Student: The target is a cyclic nucleotide-binding domain-containing protein from Roseicyclus sp.: MRKDDILGLNLDHYPRQSFGAGDVVLSDGSETDRMLVVIDGRLGIDRVSKPLGPGDIVKSIEFFGASHYAGEVRGRGPGQVAVLPRGAVRACLDAQGAMTWNLACALAIEAIAASKEHA

The starting design is a 65-residue minibinder: SKEAAIRILVEILSSVLPFSSPEQVQKFKRLLLKGIDDEDFVDEMLRLIREGKTPEEIIEALKAR

The two are predicted to dock like this:
């Protein structure tokens, strides 16, 4: 997967956040004001889920459909994420079509609502 | 690119809809490429999802447009 194919963005133009094993990469309750994309290494979401790896977007459902992330994300070893401001992600999707950002957000909201119905 | 945006949309759709095969996912990708700029198409897709329609029911309804 080419680095710029994830969102059509050149990920090399955005800040990197390095992490090591056990480092908190995403804090519970932090705002969805940026999207994290794994460049290298692995991230753990919880004890039972498969770790995230290169090319994965961290908690994309919450990014699009919520105002704050739920749960924390930690490194499983050394690695890096790219940090994309929410506005940059929106601009990228807006460039692909007038409804693209709105559809992504609406679908993510539905996904969150569906999961809460089983609480 | 548009392909990258569609891939993200399909990723989110997979959390909402029970796709049964890779072919069904490809049909949805084609529908999105065709209709993503059409507000009525997007509104109809969201309505069908909220009504609990299956992926195949949604595909057939949107193809008829």
């Amino acid at each position: 997967m080419r680095k710029d194919d994830i969102l059509g963005l050149n990920l090399d133009h955005y800040p990197r956040q390095s992490f090591g094993a056990g480092d908190v990469v995403l804090s519970d309750g932090s705002e969805t004001d940026r999207m994290l994309v794994v460049i290298d290494g692995r991230l753990g979401i919880d004890r039972v889920s498969k770790p995230l790896g290169p090319g994965d977007i961290v908690k994309s459902i919450e990014f699009f459909g919520a105002s704050h992330y739920a749960g924390e994300v930690r490194g499983r070893g050394p690695g890096q994420v790219a940090v994309l401001p929410r506005g940059a992600v929106r601009a990228c999707l807006d460039a692909q079509g007038a409804m693209t950002w709105n559809l992504a957000c609406a679908l993510a909201i539905e996904a969150i609502a569906a999961s809460k119905e089983h609480a | 690119s548009k392909e990258a945006a569609i891939r993200i949309l399909v990723e989110i759709l997979s959390s909402v809809l029970p796709f049964s095969s890779p072919e069904q996912v490809q049909k949805f990708k084609r529908l999105l490429l065709k209709g993503i700029d059409d507000e009525d198409f997007v509104d109809e897709m969201l309505r069908l999802i909220r009504e609990g329609k299956t992926p195949e029911e949604i595909i057939e309804a949107l193809k008829a447009r």

How does it sit?

Tutor: Its three helices lie mainly against one target helix. Binder Leu9, Ile36, Val42 and Leu46 surround target Leu103, binder Ile8 and Ile12 reach target Phe64, and binder Arg50 forms a salt bridge with target Glu110. All structures and binding outcomes here are computed, not measured.

Student: Binder Arg7 hydrogen-bonds to the backbone of target Asp5 and Ile6, while binder Leu9 touches target Leu103 and Ala104. What does R7E+L9Q do?

Tutor: It comes out ahead in the prediction and becomes the running best. Binder Glu7 has no steady contact, but Gln9 keeps the packing and adds hydrogen bonds to the backbone of target Thr100 and Ala104. Its amide may explain the gain, though neither mutation is isolated.

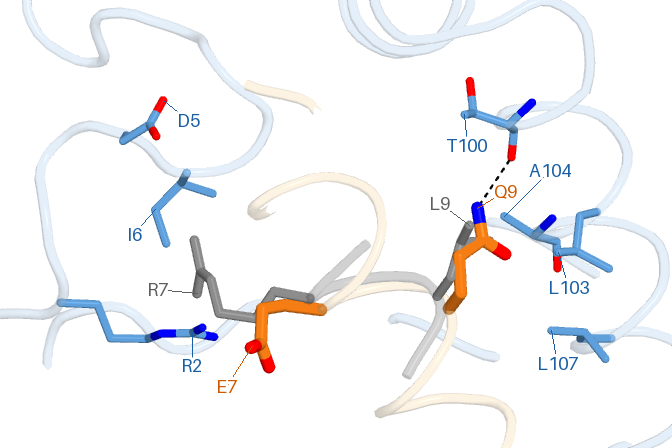
R7E+L9Q near target Ile6, Thr100 and Ala104, with old side chains gray, new ones orange and target residues blue. Only one of the repeated predictions is pictured each time, with dashes for its possible hydrogen bonds; the text follows the consensus of the predictions, so the two can differ.

Student: Binder Ala4 rests on target Leu7, and binder Ala5 on target Gln96. What about A4P+A5G?

Tutor: Predicted affinity is about the same, so the running best stays. The pose shifts and both new residues only graze the target. Contacts gained elsewhere may offset the lost hydrogen bonds to target Gln96.

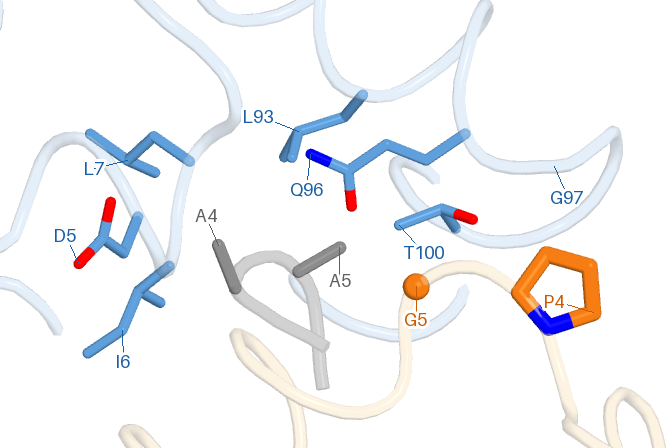
A4P+A5G near target Leu7 and Gln96.

Student: And A5G+I8L, where binder Ala5 meets target Gln96, and binder Ile8 target Leu7 and Phe64?

Tutor: That scores below the running best. Binder Leu8 reaches target Phe64, Leu93 and Ala104, but the pose shifts and the binder's first two residues lose their hydrogen bonds to target Gln96. The previous design loses those harmlessly, so the cause is unclear.

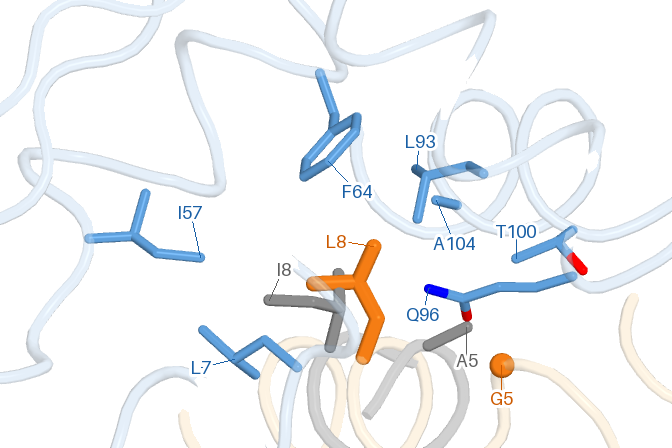
A5G+I8L near target Phe64, Leu93 and Gln96.

Student: I8L+Q9A changes the same isoleucine, plus binder Gln9, which bonds to target Thr100 and Ala104. How does it fare?

Tutor: Predicted affinity is far lower. Binder Leu8 still touches target Leu7 and Phe64, but binder Ala9 meets only target Leu103. Losing the amide's hydrogen bonds is the likelier cost.

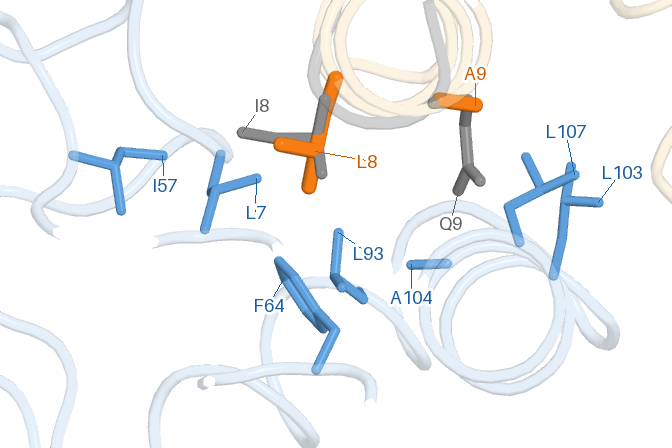
I8L+Q9A near target Phe64, Leu103 and Ala104.

Student: Binder Ile8 touches target Leu7 and Phe64, binder Leu13 target Leu107, and binder Val16 target Glu110 and Ala111. What about I8L+L13A+V16Y?

Tutor: The trio is expected to help and is carried forward. Binder Leu8 and Ala13 still touch target Phe64 and Leu107, respectively. Binder Tyr16 extends to target Ala114 and hydrogen-bonds to the backbone of Leu107. Its long ring and hydroxyl plausibly contribute, but the credit is shared.

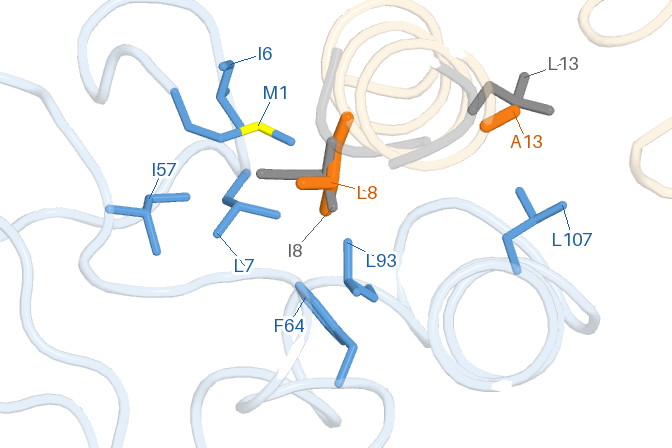
I8L and L13A near target Phe64 and Leu107.

Student: Y16F+L46I+R50Q replaces that tyrosine, binder Leu46 on target Leu103 and Ala106, and binder Arg50, the partner of target Glu110. What happens?

Tutor: It falls far behind in the prediction, with no reliable placement on the target. Removing both the hydroxyl and the positive charge could cost two polar anchors.

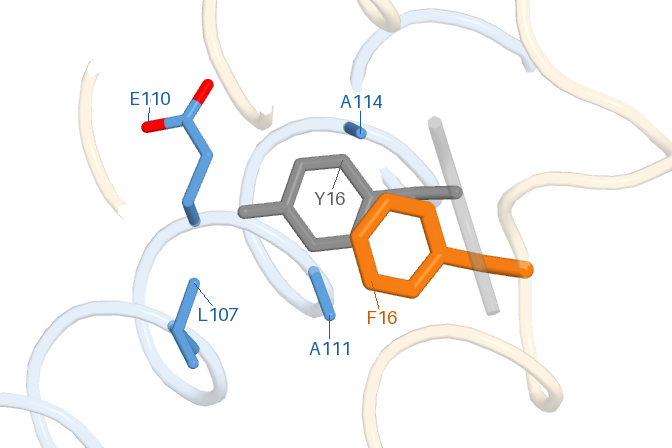
Y16F near target Leu107, Glu110 and Ala114.

Student: Binder Ala4 grazes target Asp5 and Leu7, while binder Ala5 and Leu8 touch target Gln96 and Phe64, respectively. How about A4R+A5S+L8I?

Tutor: It scores far below the running best. Binder Ile8 meets target Leu7 and Phe64, but binder Arg4 and Ser5 hardly engage. The pose shifts, losing hydrogen bonds to target Gln96 and Leu107, which may explain the drop.

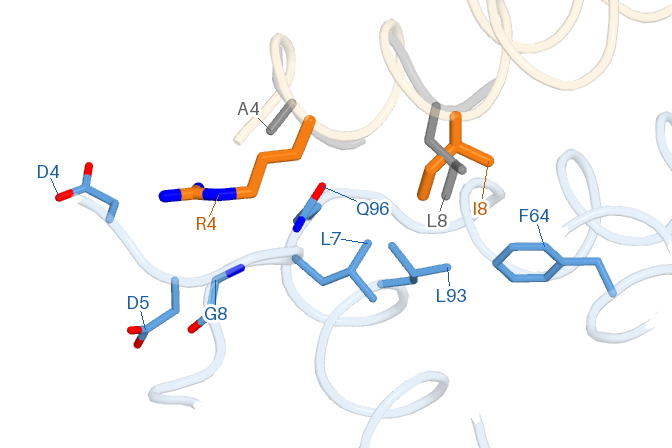
A4R and L8I near target Asp5, Leu7 and Phe64.

Student: What of A5L+L8W+I36Q, whose old residues touch target Gln96, Phe64 and Leu103, in that order?

Tutor: It is predicted to be harmful. Binder Leu5 and Trp8 touch more of the target, and binder Gln36 hydrogen-bonds to target Ala98, Met99 and Thr100. However, binder Gln9 and Ala13 lose some packing, so the extra bulk may unseat the first helix.

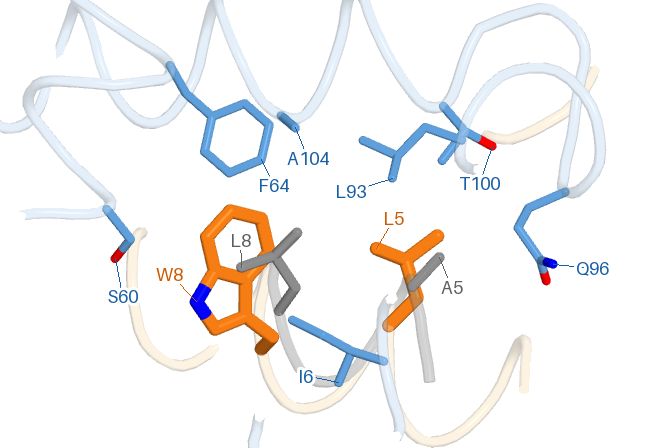
A5L and L8W near target Phe64, Gln96 and Thr100.

Student: Binder Gln9 and Tyr16 bond to the target backbone, while binder Gly52 has no steady contact. What does Q9F+Y16I+G52Y give?

Tutor: Much lower predicted affinity. Binder Phe9 and Ile16 still pack, and binder Tyr52 hydrogen-bonds to target Glu117. Both backbone bonds disappear, however, and nonpolar contact seems a poor substitute.

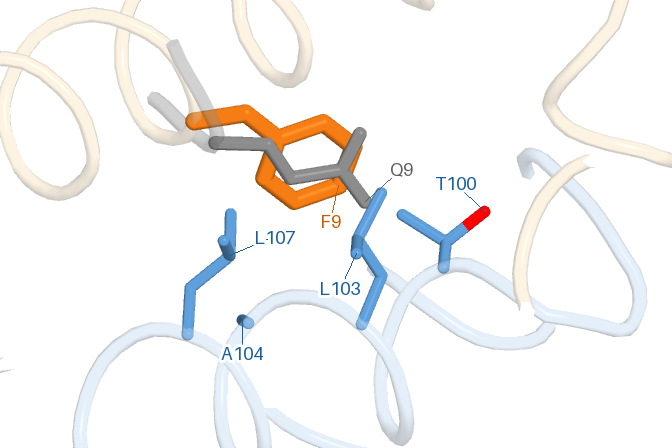
Q9F near target Thr100, Leu103 and Leu107.

Student: And Y16I+E39G, changing that tyrosine along with binder Glu39, which lies against target Met99?

Tutor: It is expected to hurt. Binder Gly39 loses contact, and binder Ile16 neither reaches target Ala114 nor bonds to target Leu107. Either mutation could be responsible.

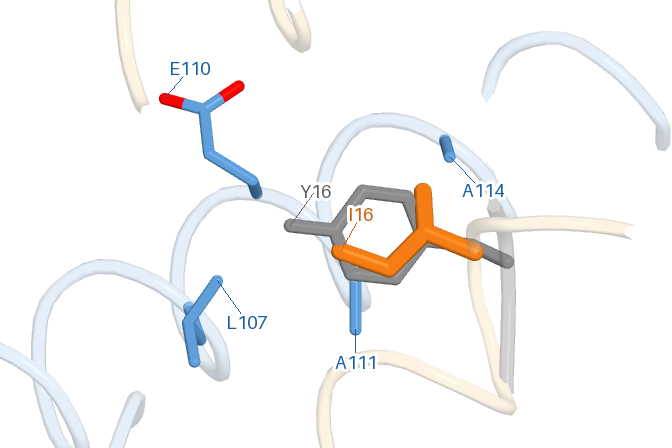
Y16I near target Leu107, Ala111 and Ala114.

Student: Binder Ile12 sits among target Ile61, Phe64, Leu107 and Ala108, while binder Ile49 brushes target Leu107 and Glu110. What about I12L+I49K?

Tutor: The design comes out far behind in the prediction. Binder Leu12 trades target Ala108 for Ser60 and Ala104, binder Lys49 has no steady partner, and binder Tyr16 loses its hydrogen bond. Side-chain branching may matter here, though the lysine could also be responsible.

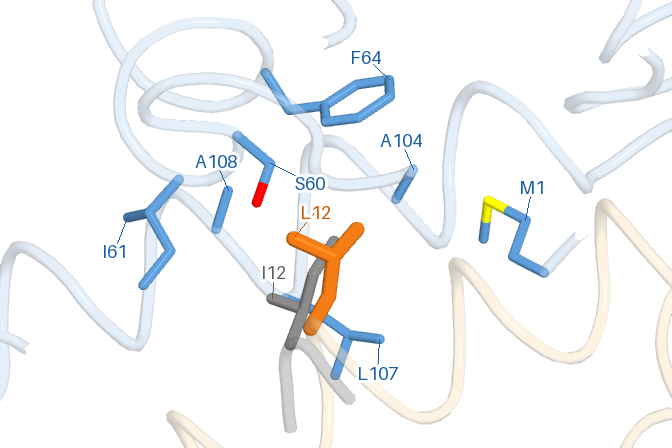
I12L near target Ile61, Phe64 and Ala108.

Student: I12W+E39F+L46H changes that same Ile12, plus binder Glu39 on target Met99 and binder Leu46 on target Leu103 and Ala106. The result?

Tutor: It scores far below the running best and has no dependable pose. Tryptophan may be too large and histidine too polar, but there are no contacts to check.

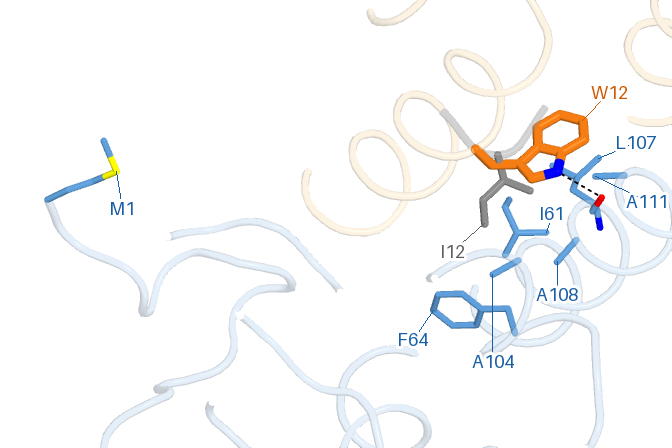
I12W near target Ile61, Phe64 and Leu107.

Student: Binder Met45 skims target Leu103, and binder Arg50 pairs with target Glu110. How does M45Q+R50Y do?

Tutor: It is predicted to be very harmful, and its placement is uncertain. Both designs lacking binder Arg50 fare this way, suggesting the salt bridge matters, although each carries other mutations.

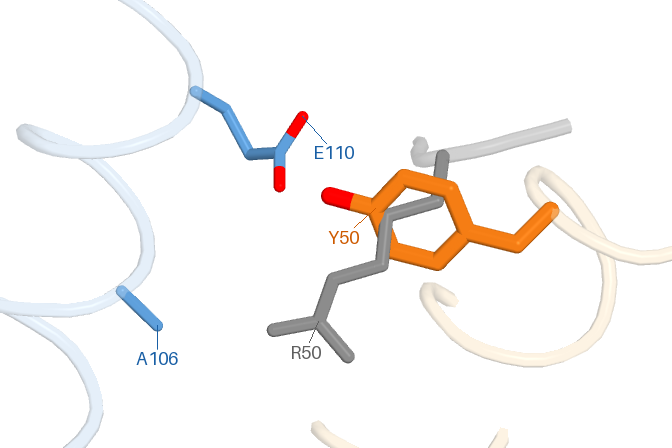
R50Y laid onto the earlier design's pose, near target Ala106 and Glu110.

Student: What about A5L+L46W, at binder Ala5 beside target Gln96 and binder Leu46 beside target Leu103 and Ala106?

Tutor: Predicted affinity drops sharply, and no trustworthy pose emerges. Perhaps tryptophan cannot fit where leucine lies against the target helix.

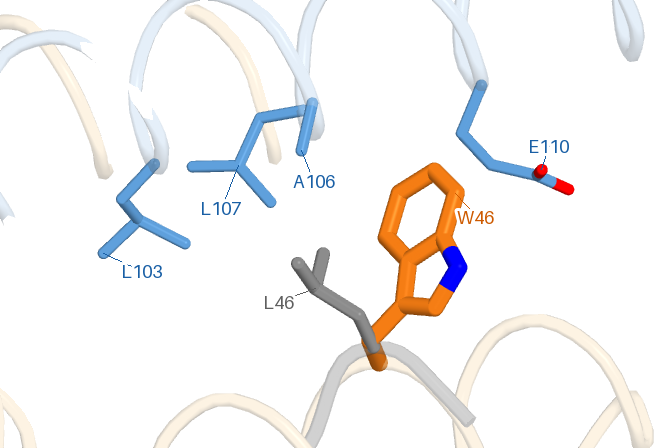
L46W near target Leu103 and Ala106.

Student: And A5G+M45L, with binder Ala5 on target Gln96 and binder Met45 just reaching target Leu103?

Tutor: It scores above the running best and replaces it. Binder Gly5 takes over the backbone hydrogen bond to target Gln96 from binder Lys2, and binder Leu45 settles against target Leu103. Firmer hydrophobic packing is a plausible reason, but neither mutation appears alone.

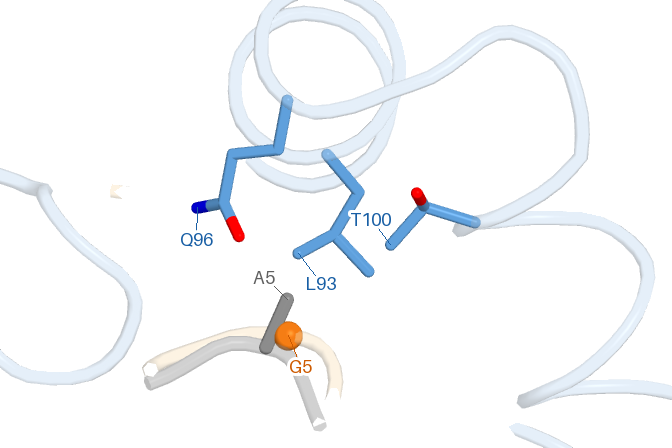
A5G near target Leu93, Gln96 and Thr100.

Student: Binder Gly5 and Gln9 bond to target Gln96 and Thr100, respectively, and binder Leu8 touches target Leu7 and Phe64. What does G5A+L8E+Q9A do?

Tutor: Predicted affinity is lower. Binder Ala5 makes only glancing contacts, binder Glu8 exchanges target Phe64 for a hydrogen bond to target Ser60, and binder Ala9 keeps only target Leu103. A charge beside an oily patch and the missing amide may both contribute.

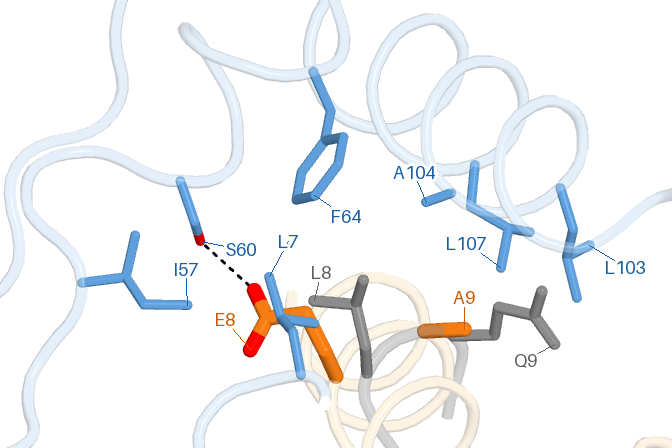
L8E and Q9A near target Ser60, Phe64 and Leu103.

Student: How about L8Y+I49V, changing that leucine and binder Ile49, which now rests on target Glu110?

Tutor: It is expected to hurt greatly. Yet binder Tyr8 keeps leucine's partners and adds target Ile6 and Ser60, while binder Val49 still meets target Glu110. Binder Ile36 loses target Met99, but the contacts hardly explain so large a drop.

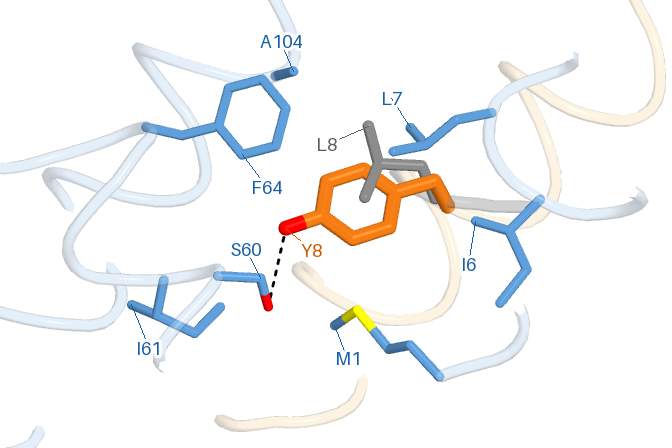
L8Y near target Leu7, Ser60 and Phe64.

Student: Binder Glu39 touches target Met99, and binder Leu46 target Leu103 and Ala106. What about E39D+L46E?

Tutor: It comes out behind in the prediction. Binder Asp39 keeps its contact, but binder Glu46 leaves target Leu103 and sits near target Glu110, where the two negative charges probably repel.

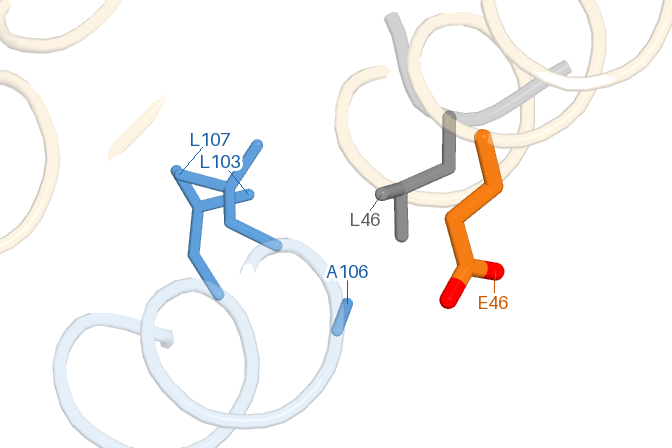
L46E near target Leu103, Ala106 and Leu107.

Student: Which design is best overall?

Tutor: The one carrying A5G+R7E+I8L+L9Q+L13A+V16Y+M45L, which scores far above the start and has a confidently predicted interface: SKEAGIELQVEIASSYLPFSSPEQVQKFKRLLLKGIDDEDFVDELLRLIREGKTPEEIIEALKAR

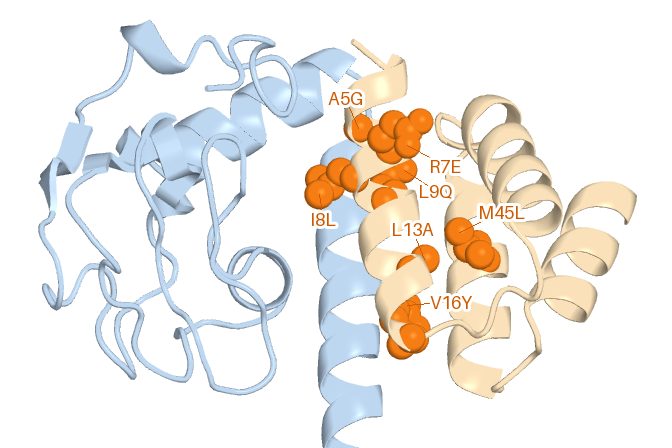
The final complex, with the target pale blue, the binder pale orange and side chains that differ from the start as orange spheres.

Student: What does this target want from a binder?

Tutor: The predictions favor medium-sized hydrophobic side chains: binder Leu8 against target Leu7 and Phe64, binder Ile12 against target Ile61 and Leu107, and binder Ile36, Val42, Leu45 and Leu46 around target Leu103. They also favor polar anchors, with binder Gln9 and Tyr16 bonding to the target backbone and binder Arg50 pairing with target Glu110.

Since the mutations come in groups, each preference is an inference. Still, the predictions argue against removing those anchors, putting large aromatic rings at binder positions 8, 12 or 46, or placing negative charge at 8 or 46.